How do you grip a surface that is both oily and charged? This site on Metaxin-2 is built from helices whose aromatic and aliphatic side chains lie among acidic and basic ones, and a binder has to suit that mixture in both shape and chemistry. Here we compare variants of an 82-residue minibinder. All structures and binding outcomes are computed predictions, not measurements.

The target sequence: MADFKTSSSILTKECLRTQICGESEWPKNTVLYQPYETEQILLPDNSKCLSVKTFLKMAGLEFIVEARENAEYMSPHRGKVPFIKAGQFLVADFEPIVNFAQSKGYSLSTHLDEAQKWDLRVYMALVNNVLLNAEIYVTWNHELTYKELTKPRYSSVYPFPLNHWATYYKRREMLSHLDVLGWKKKTLDEVFKEVERICESLSNFLADKKYFFGEKPTDLDALVFGHLFSIITTPLLNNRFAATIRAYDNLVQLCVRIETEFYQSRIL

The starting binder: GREDDIDAAERLLDVMRRGDANEAEIPQAFIDLAIAVLMAGGDENLLRRLRETLRRLGPDGREDPDVIIARLEDFLEDVRRR

Predicted starting complex, target first:
């Protein structure tokens, strides 16, 4: 479609750089594009979409959600969901969207000192490098889950035989990602032991605080909420992933607080 | 666990010693070591030392890279003793 070509030419790092001291105006009619929640979306993508939605809500930025079966292919960054259309800009993935908002004068991290900003980066990398990989593993590598849940949902929006080929190549991509990172050879038990370690680390950092860095939420709170809430609320073939999270009461309470404070309707 | 800490510290030292590391390699290696420390139990003293070492290397501290390497060698030795 002509829209993809026009959209892809707008967003560069250089373009965003030239606007750094400029307008604080958040574009009206900003749209977040994602797969269909009920019929299509899979856990890793739902985690990312919810993280971005939560970040935008915490920053007070207006947007509407538009579900598209082909969102993954509409994206300006190959295969990345969600993406936003904000004025003339198409921006995909959590960190670029956070950086785009910052270029418009909206940041959740400017009050942090340098030590806290480093901690922010470390814990966000912990989530992105370990927790997301666990989600991908359970969704795409675990054979029973792939056959019974992942394949039917991912292929549901495509006609035969495209549904067969699209699903096959997506799985190859996901398994290749895990293989490069050394995760493909892990057993399911080893994966959940990694999840326990992440949750323990996050739980210890949160302690009894309202948010990870105190009374105000940051990018980390949005990212962690998106992942943990999605894991807790996604029906999988067994409850082990969700049960692992539920063992950490302060993390569950964080999810409840964020849902209550930033979502007027229950997501569940 | 503990082996991941040692491996990440050794990798950071290798990056620091090369002298040709690009601007992103050094901060990434510090983050990787911090993740390994967190996954091994989150020793607060090690995390604080790592944070201070990065500050001393950066624009606010501008310490000699050889001094930074020495700090990291001491860090690695302490990781090995745990």
């Amino acid at each position: 479609m002509a829209d993809f070509k026009t959209s892809s030419s707008i967003l560069t790092k250089e373009c965003l750089r030239t606007q750094i001291c400029g307008e604080s105006e958040w574009p009206k009619n900003t749209v977040l594009y994602q797969p269909y929640e009920t019929e299509q979306i899979l856990l890793p993508d739902n985690s990312k979409c919810l993280s971005v939605k939560t970040f935008l809500k915490m920053a007070g930025l207006e947007f509407i959600v538009e579900a598209r079966e082909n969102a993954e292919y509409m994206s300006p960054h190959r295969g990345k969901v969600p993406f936003i259309k904000a004025g003339q800009f198409l921006v995909a993935d959590f960190e670029p969207i956070v950086n785009f908002a910052q270029s418009k004068g909206y940041s959740l991290s400017t009050h942090l000192d340098e030590a806290q900003k480093w901690d922010l980066r470390v814990y966000m990398a912990l989530v992105n490098n370990v927790l997301l990989n666990a989600e991908i593993y359970v969704t795409w590598n675990h054979e029973l889950t792939y056959k019974e849940l992942t394949k039917p949902r991912y292929s549901s929006v495509y006609p035969f035989p495209l549904n067969h080929w699209a699903t096959y190549y997506k799985r190859r991509e996901m398994l290749s990602h895990l293989d490069v990172l050394g995760w493909k050879k892990k057993t399911l038990d080893e994966v959940f032991k990694e999840v326990e370690r992440i949750c323990e680390s996050l739980s210890n950092f949160l302690a009894d605080k309202k948010y990870f860095f105190g009374e105000k939420p940051t990018d980390l709170d949005a990212l962690v909420f998106g992942h943990l809430f999605s894991i807790i609320t996604t029906p999988l073939l067994n409850n082990r992933f969700a049960a692992t999270i539920r063992a950490y009461d302060n993390l569950v309470q964080l999810c409840v607080r964020i849902e209550t404070e930033f979502y007027q309707s229950r997501i569940l | 666990g503990r082996e991941d800490d040692i491996d990440a510290a050794e990798r950071l030292l290798d990056v620091m010693r090369r002298g040709d590391a690009n601007e992103a390699e050094i901060p990434q290696a510090f983050i990787d070591l911090a993740i390994a420390v967190l996954m091994a139990g989150g020793d607060e003293n090690l995390l604080r030392r790592l944070r201070e070492t990065l500050r001393r290397l950066g624009p606010d501290g501008r310490e000699d890279p050889d001094v930074i390497i020495a700090r990291l060698e001491d860090f690695l030795e302490d990781v090995r003793r745990r």

Each mutant is made from the working design, the best one so far, and compared with it. At first, that is the starting binder.

## A34->L

Does the A34->L mutant hold the target more tightly? Seemingly not; its predicted grip loosens sharply. On binder helix 2, A34 rests against target W118 and V122. With leucine, no reliable bound arrangement emerges, suggesting that the space fits a methyl group but not a bulky branch. Alanine stays.

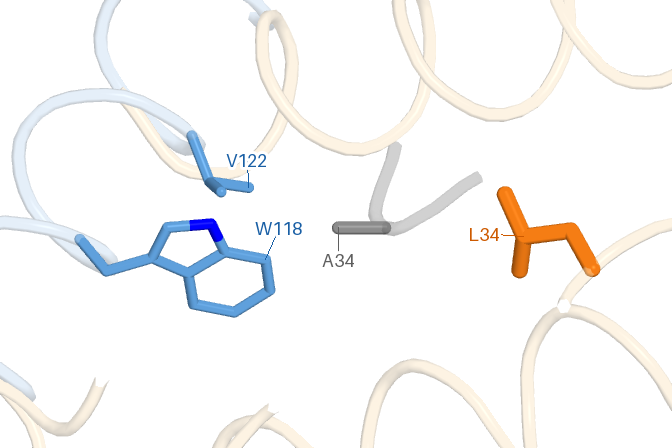
A34->L is overlaid on the earlier pose beside target W118 and V122, with the old side chain gray, the new one orange and target residues blue. Only one of the repeated predictions is pictured each time, with dashes for its possible hydrogen bonds; the text goes by what most predictions agree on, which may be fewer bonds.

## R51->L

How, does R51->L change binding? It severely erodes predicted binding. R51, on binder helix 3, touches target A115 and W118 and forms a salt bridge with D119. Leucine cannot pair with that acid, which may be why this mutant has no convincing placement.

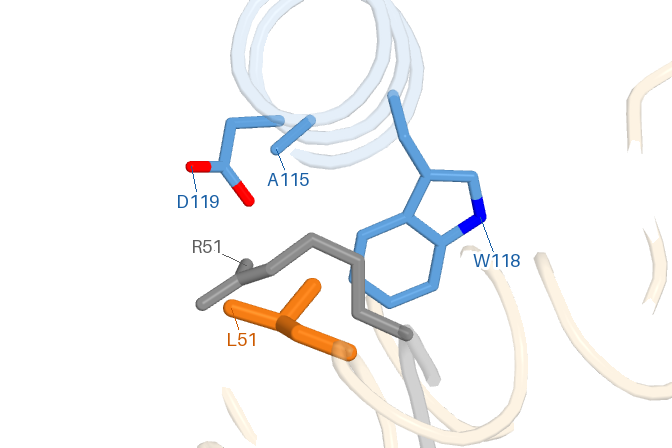
R51->L is laid onto the earlier pose near target A115, W118 and D119.

## M39->E

What does M39->E do to affinity? It lowers the computed affinity greatly. From binder helix 2, M39 reaches target L126, V130, E194, R197 and I198. Glutamate leaves the docking uncertain, plausibly because it brings a negative charge among hydrocarbons and close to the target's acidic E194.

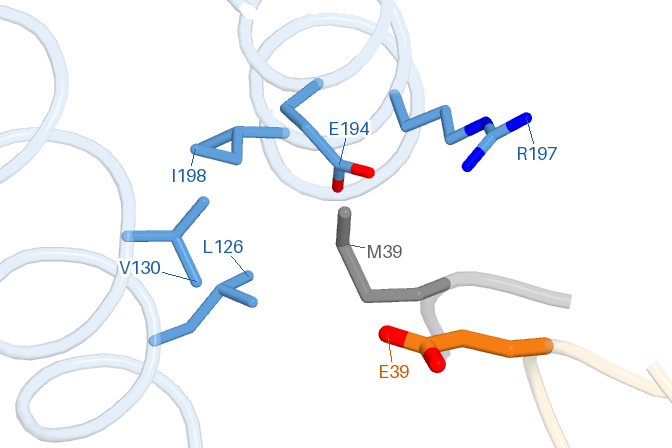
M39->E is overlaid on the earlier pose among target L126, V130, E194, R197 and I198.

## R51->M

True or false: would R51->M outperform the working design? False; it is predicted to bind far more weakly. Methionine is long and flexible, so it might mimic arginine's stem against target A115 and W118. Yet no dependable complex results, which points again to the missing charge opposite target D119.

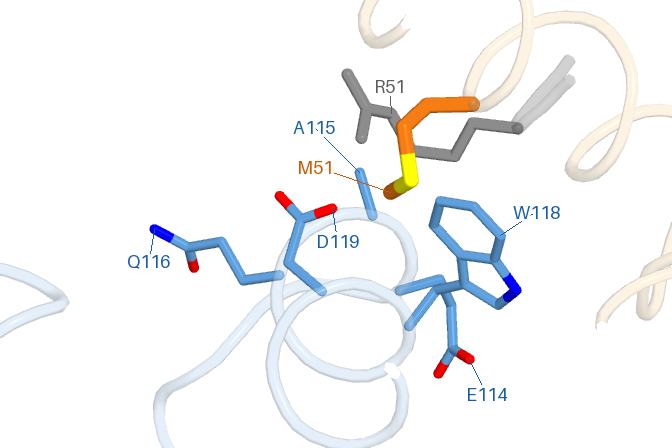
R51->M is set on the earlier pose, with target residues including A115, W118 and D119.

## F30->H

Is F30->H expected to increase affinity? No; essentially no change is expected. F30, on binder helix 2, only grazes target W118, and histidine makes no lasting contact. Elsewhere, binder E44 picks up target F205 and binder L47 meets W118 and Y123, while binder I31 lets go of V122 and L54 of W118. These changes may offset one another. The working design keeps phenylalanine.

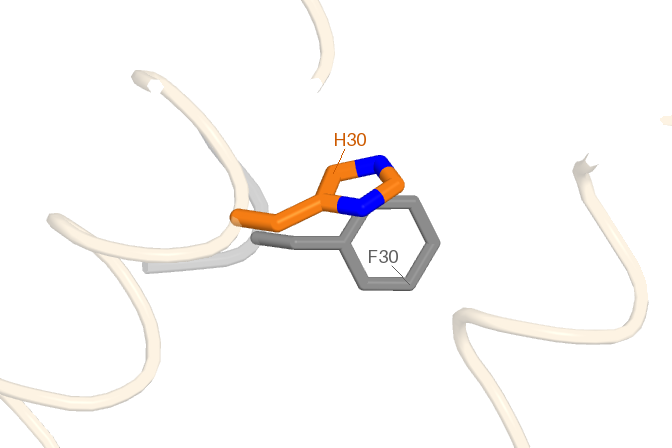
F30->H is shown with no target residue close enough to draw.

## I35->R

Does I35->R give a tighter hold? Apparently not; the modelled hold is much weaker. I35, on binder helix 2, sits against target A125 and L126. With arginine, the binder cannot be placed with confidence. A long, charged side chain probably makes a poor partner for this nonpolar patch.

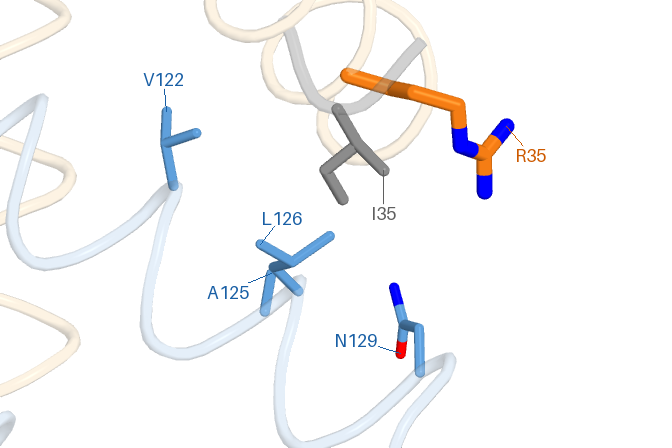
I35->R is superimposed on the earlier pose by target V122, A125, L126 and N129.

## L38->G

Briefly, how does L38->G alter binding? Predicted binding falls steeply. L38, on binder helix 2, leans on target Y123, whereas the glycine mutant finds no clear seat. Glycine removes the side chain and also tends to destabilize helices, so both effects could contribute.

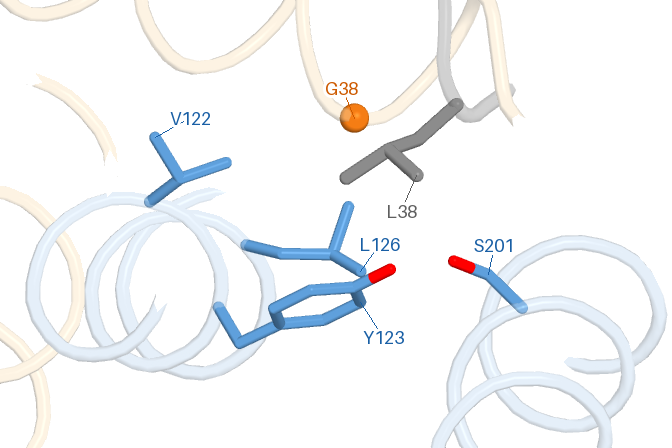
L38->G is laid onto the earlier pose near target V122, Y123, L126 and S201.

## I35->L

What happens to affinity with I35->L? It drops a long way in the prediction. The binder's fit against target A125 and L126 gives way to an uncertain placement. Leucine matches isoleucine in size and oiliness but branches one carbon farther out. Taken with the arginine result, this suggests that position 35 depends on shape as well as hydrophobicity.

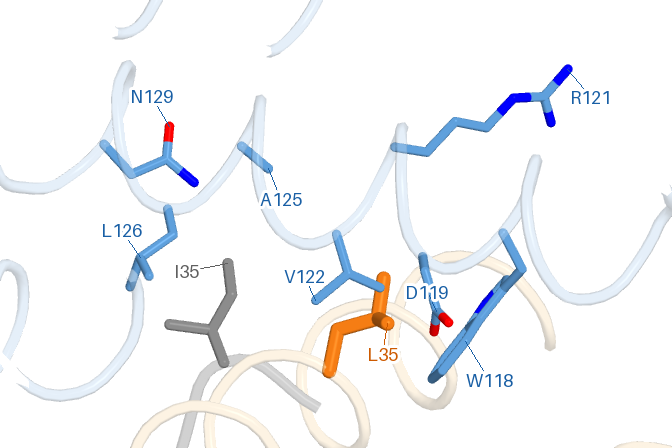
I35->L is overlaid on the earlier pose, with target residues including V122, A125 and L126.

## M39->Q

Is it true that M39->Q would beat the working design? No, its predicted binding is far poorer. Glutamine has roughly methionine's reach and no charge, yet no trustworthy arrangement replaces the binder's contacts around target L126, V130 and I198. Even a neutral polar tip seems unwelcome here. The starting binder remains the working design.

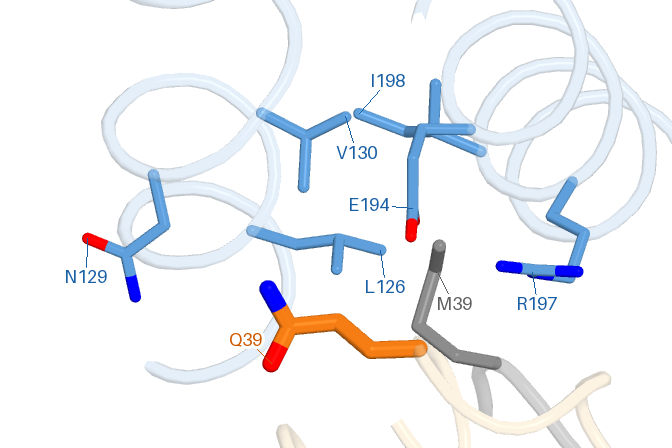
M39->Q appears among target L126, N129, V130, E194, R197 and I198.

## P27->E

Should we expect P27->E to raise affinity? Yes, an increase is expected. P27, on binder helix 2, has no persistent contact with the target, while glutamate forms a salt bridge with target R121. That charge pair is the likely benefit, though removing proline may also affect the helix. E27 joins the working design.

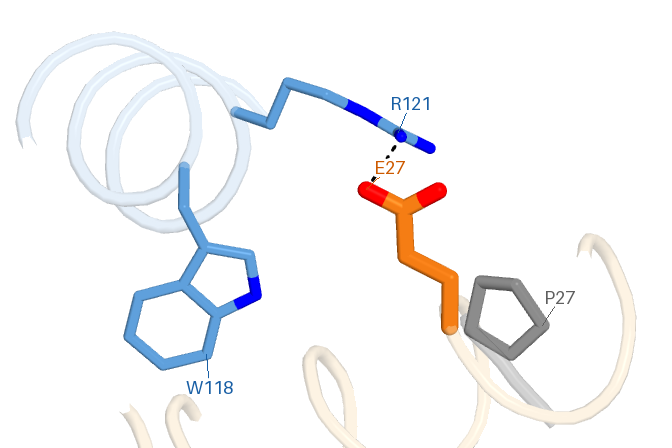
P27->E is shown beside target W118 and R121.

## R51->N

Does the R51->N mutant cling more firmly? Seemingly not; its predicted grip loosens. Asparagine still touches target W118, but the salt bridge to D119 disappears and the binder shifts. Like leucine and methionine, it lacks arginine's charge, and polarity alone appears insufficient. The drop is milder than theirs, but this binder also carries E27, so the comparison is not direct. Arginine stays.

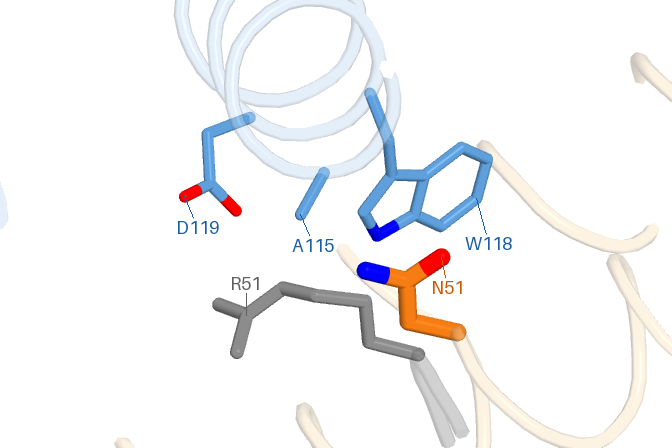
R51->N is shown with target A115, W118 and D119.

## M39->N

In short, how does M39->N affect binding? It badly weakens computed binding. Where the binder's methionine nestles among target L126, V130 and I198, asparagine yields no well-defined complex. It is both shorter and more polar, and together with glutamate and glutamine it suggests that this spot needs a nonpolar occupant.

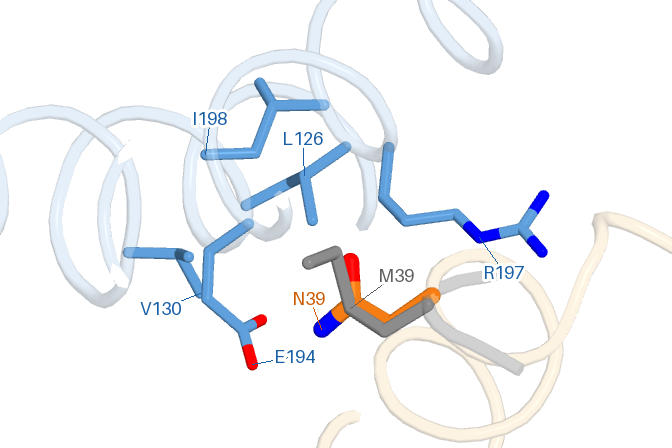
M39->N is set on the earlier pose among target L126, V130, E194, R197 and I198.

## D5->V

What does D5->V do to affinity? It raises the predicted affinity. Position 5 lies on binder helix 1, and neither aspartate nor valine keeps up any contact with the target, so the contacts do not explain the gain. V5 is carried forward alongside E27.

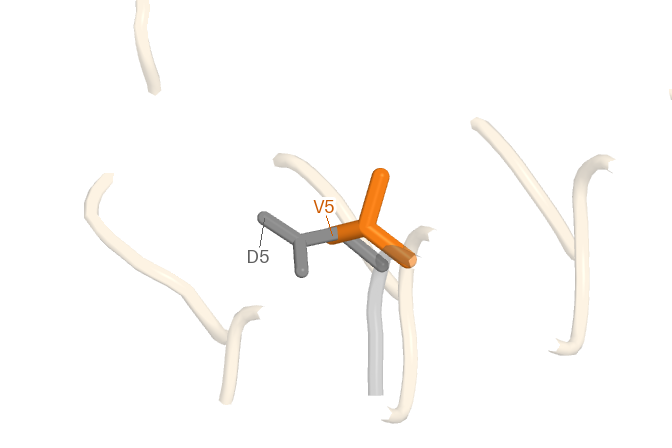
D5->V is shown with no target residue near enough to include.

## I31->T

True or false: would I31->T bind better than the working design? False; it is predicted to underperform. I31, on binder helix 2, lies against target W118 and V122. Threonine keeps the V122 contact and hydrogen-bonds to W118. Binder A34 and R51 gain packing against target W118 and D119 respectively, but binder E27 and I35 lose theirs against R121 and L126. The new bond apparently cannot make up for a smaller, less oily side chain. Isoleucine stays.

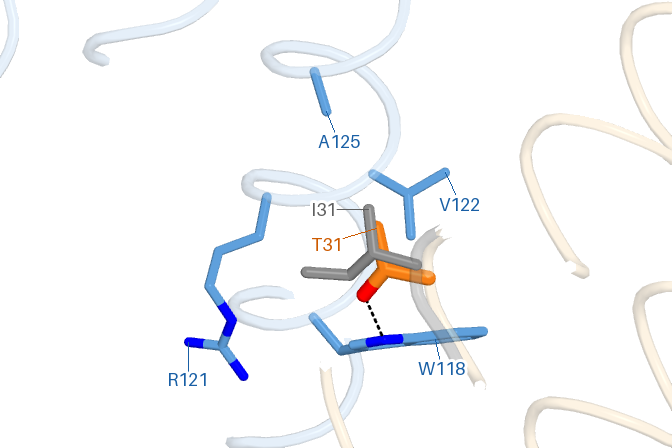
I31->T appears with target W118, R121, V122 and A125.

## L54->H

Is L54->H expected to increase affinity? Yes, a rise is predicted. L54, on binder helix 3, rests on target W118. Histidine preserves that packing and adds a hydrogen bond to the same residue, which probably accounts for the gain. Binder E27 loses its packing against target R121, although their salt bridge remains. H54 is kept.

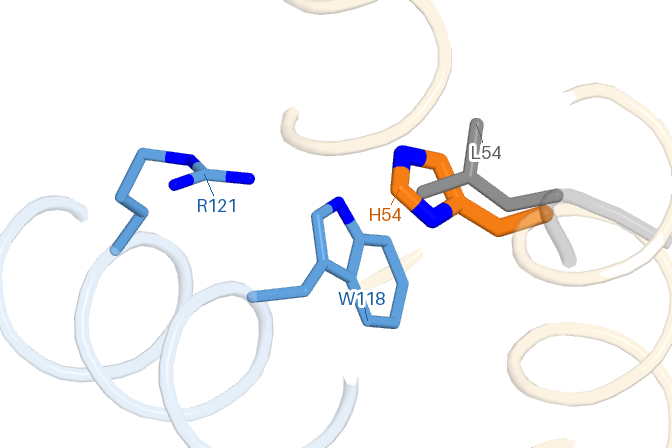
L54->H is shown with target W118 and R121.

## The overall picture

The best design of the series is D5->V + P27->E + L54->H. It is predicted to bind far better than the start, and its interface is modelled with confidence.

Its sequence: GREDVIDAAERLLDVMRRGDANEAEIEQAFIDLAIAVLMAGGDENLLRRLRETHRRLGPDGREDPDVIIARLEDFLEDVRRR

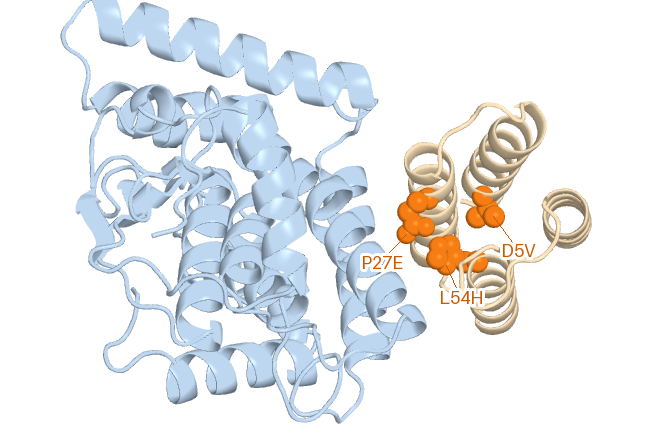
The whole final complex shows the target in pale blue and the binder in pale orange, with the side chains from D5->V + P27->E + L54->H as orange spheres.

The predictions favor a closely fitted nonpolar face on binder helix 2: isoleucine at 31 against target V122, a small alanine at 34 against W118 and V122, isoleucine at 35 against A125 and L126, leucine at 38 against Y123 and S201, and methionine at 39 reaching toward L126, V130 and I198.

Around that face, they favor complementary charges, with binder E27 opposite target R121 and binder R51 opposite target D119. Target W118 is a hub, contacted by binder L50, R51 and H54 from helix 3 and hydrogen-bonded to binder E27 and H54. Valine is also preferred at binder position 5, for reasons the interface does not reveal.

On the binder, the predictions argue against bulk at 34, a changed shape or added charge at 35, glycine at 38, polar side chains at 31 or 39, and loss of the positive charge at 51. A new hydrogen bond looks most useful when the side chain making it also preserves its existing packing.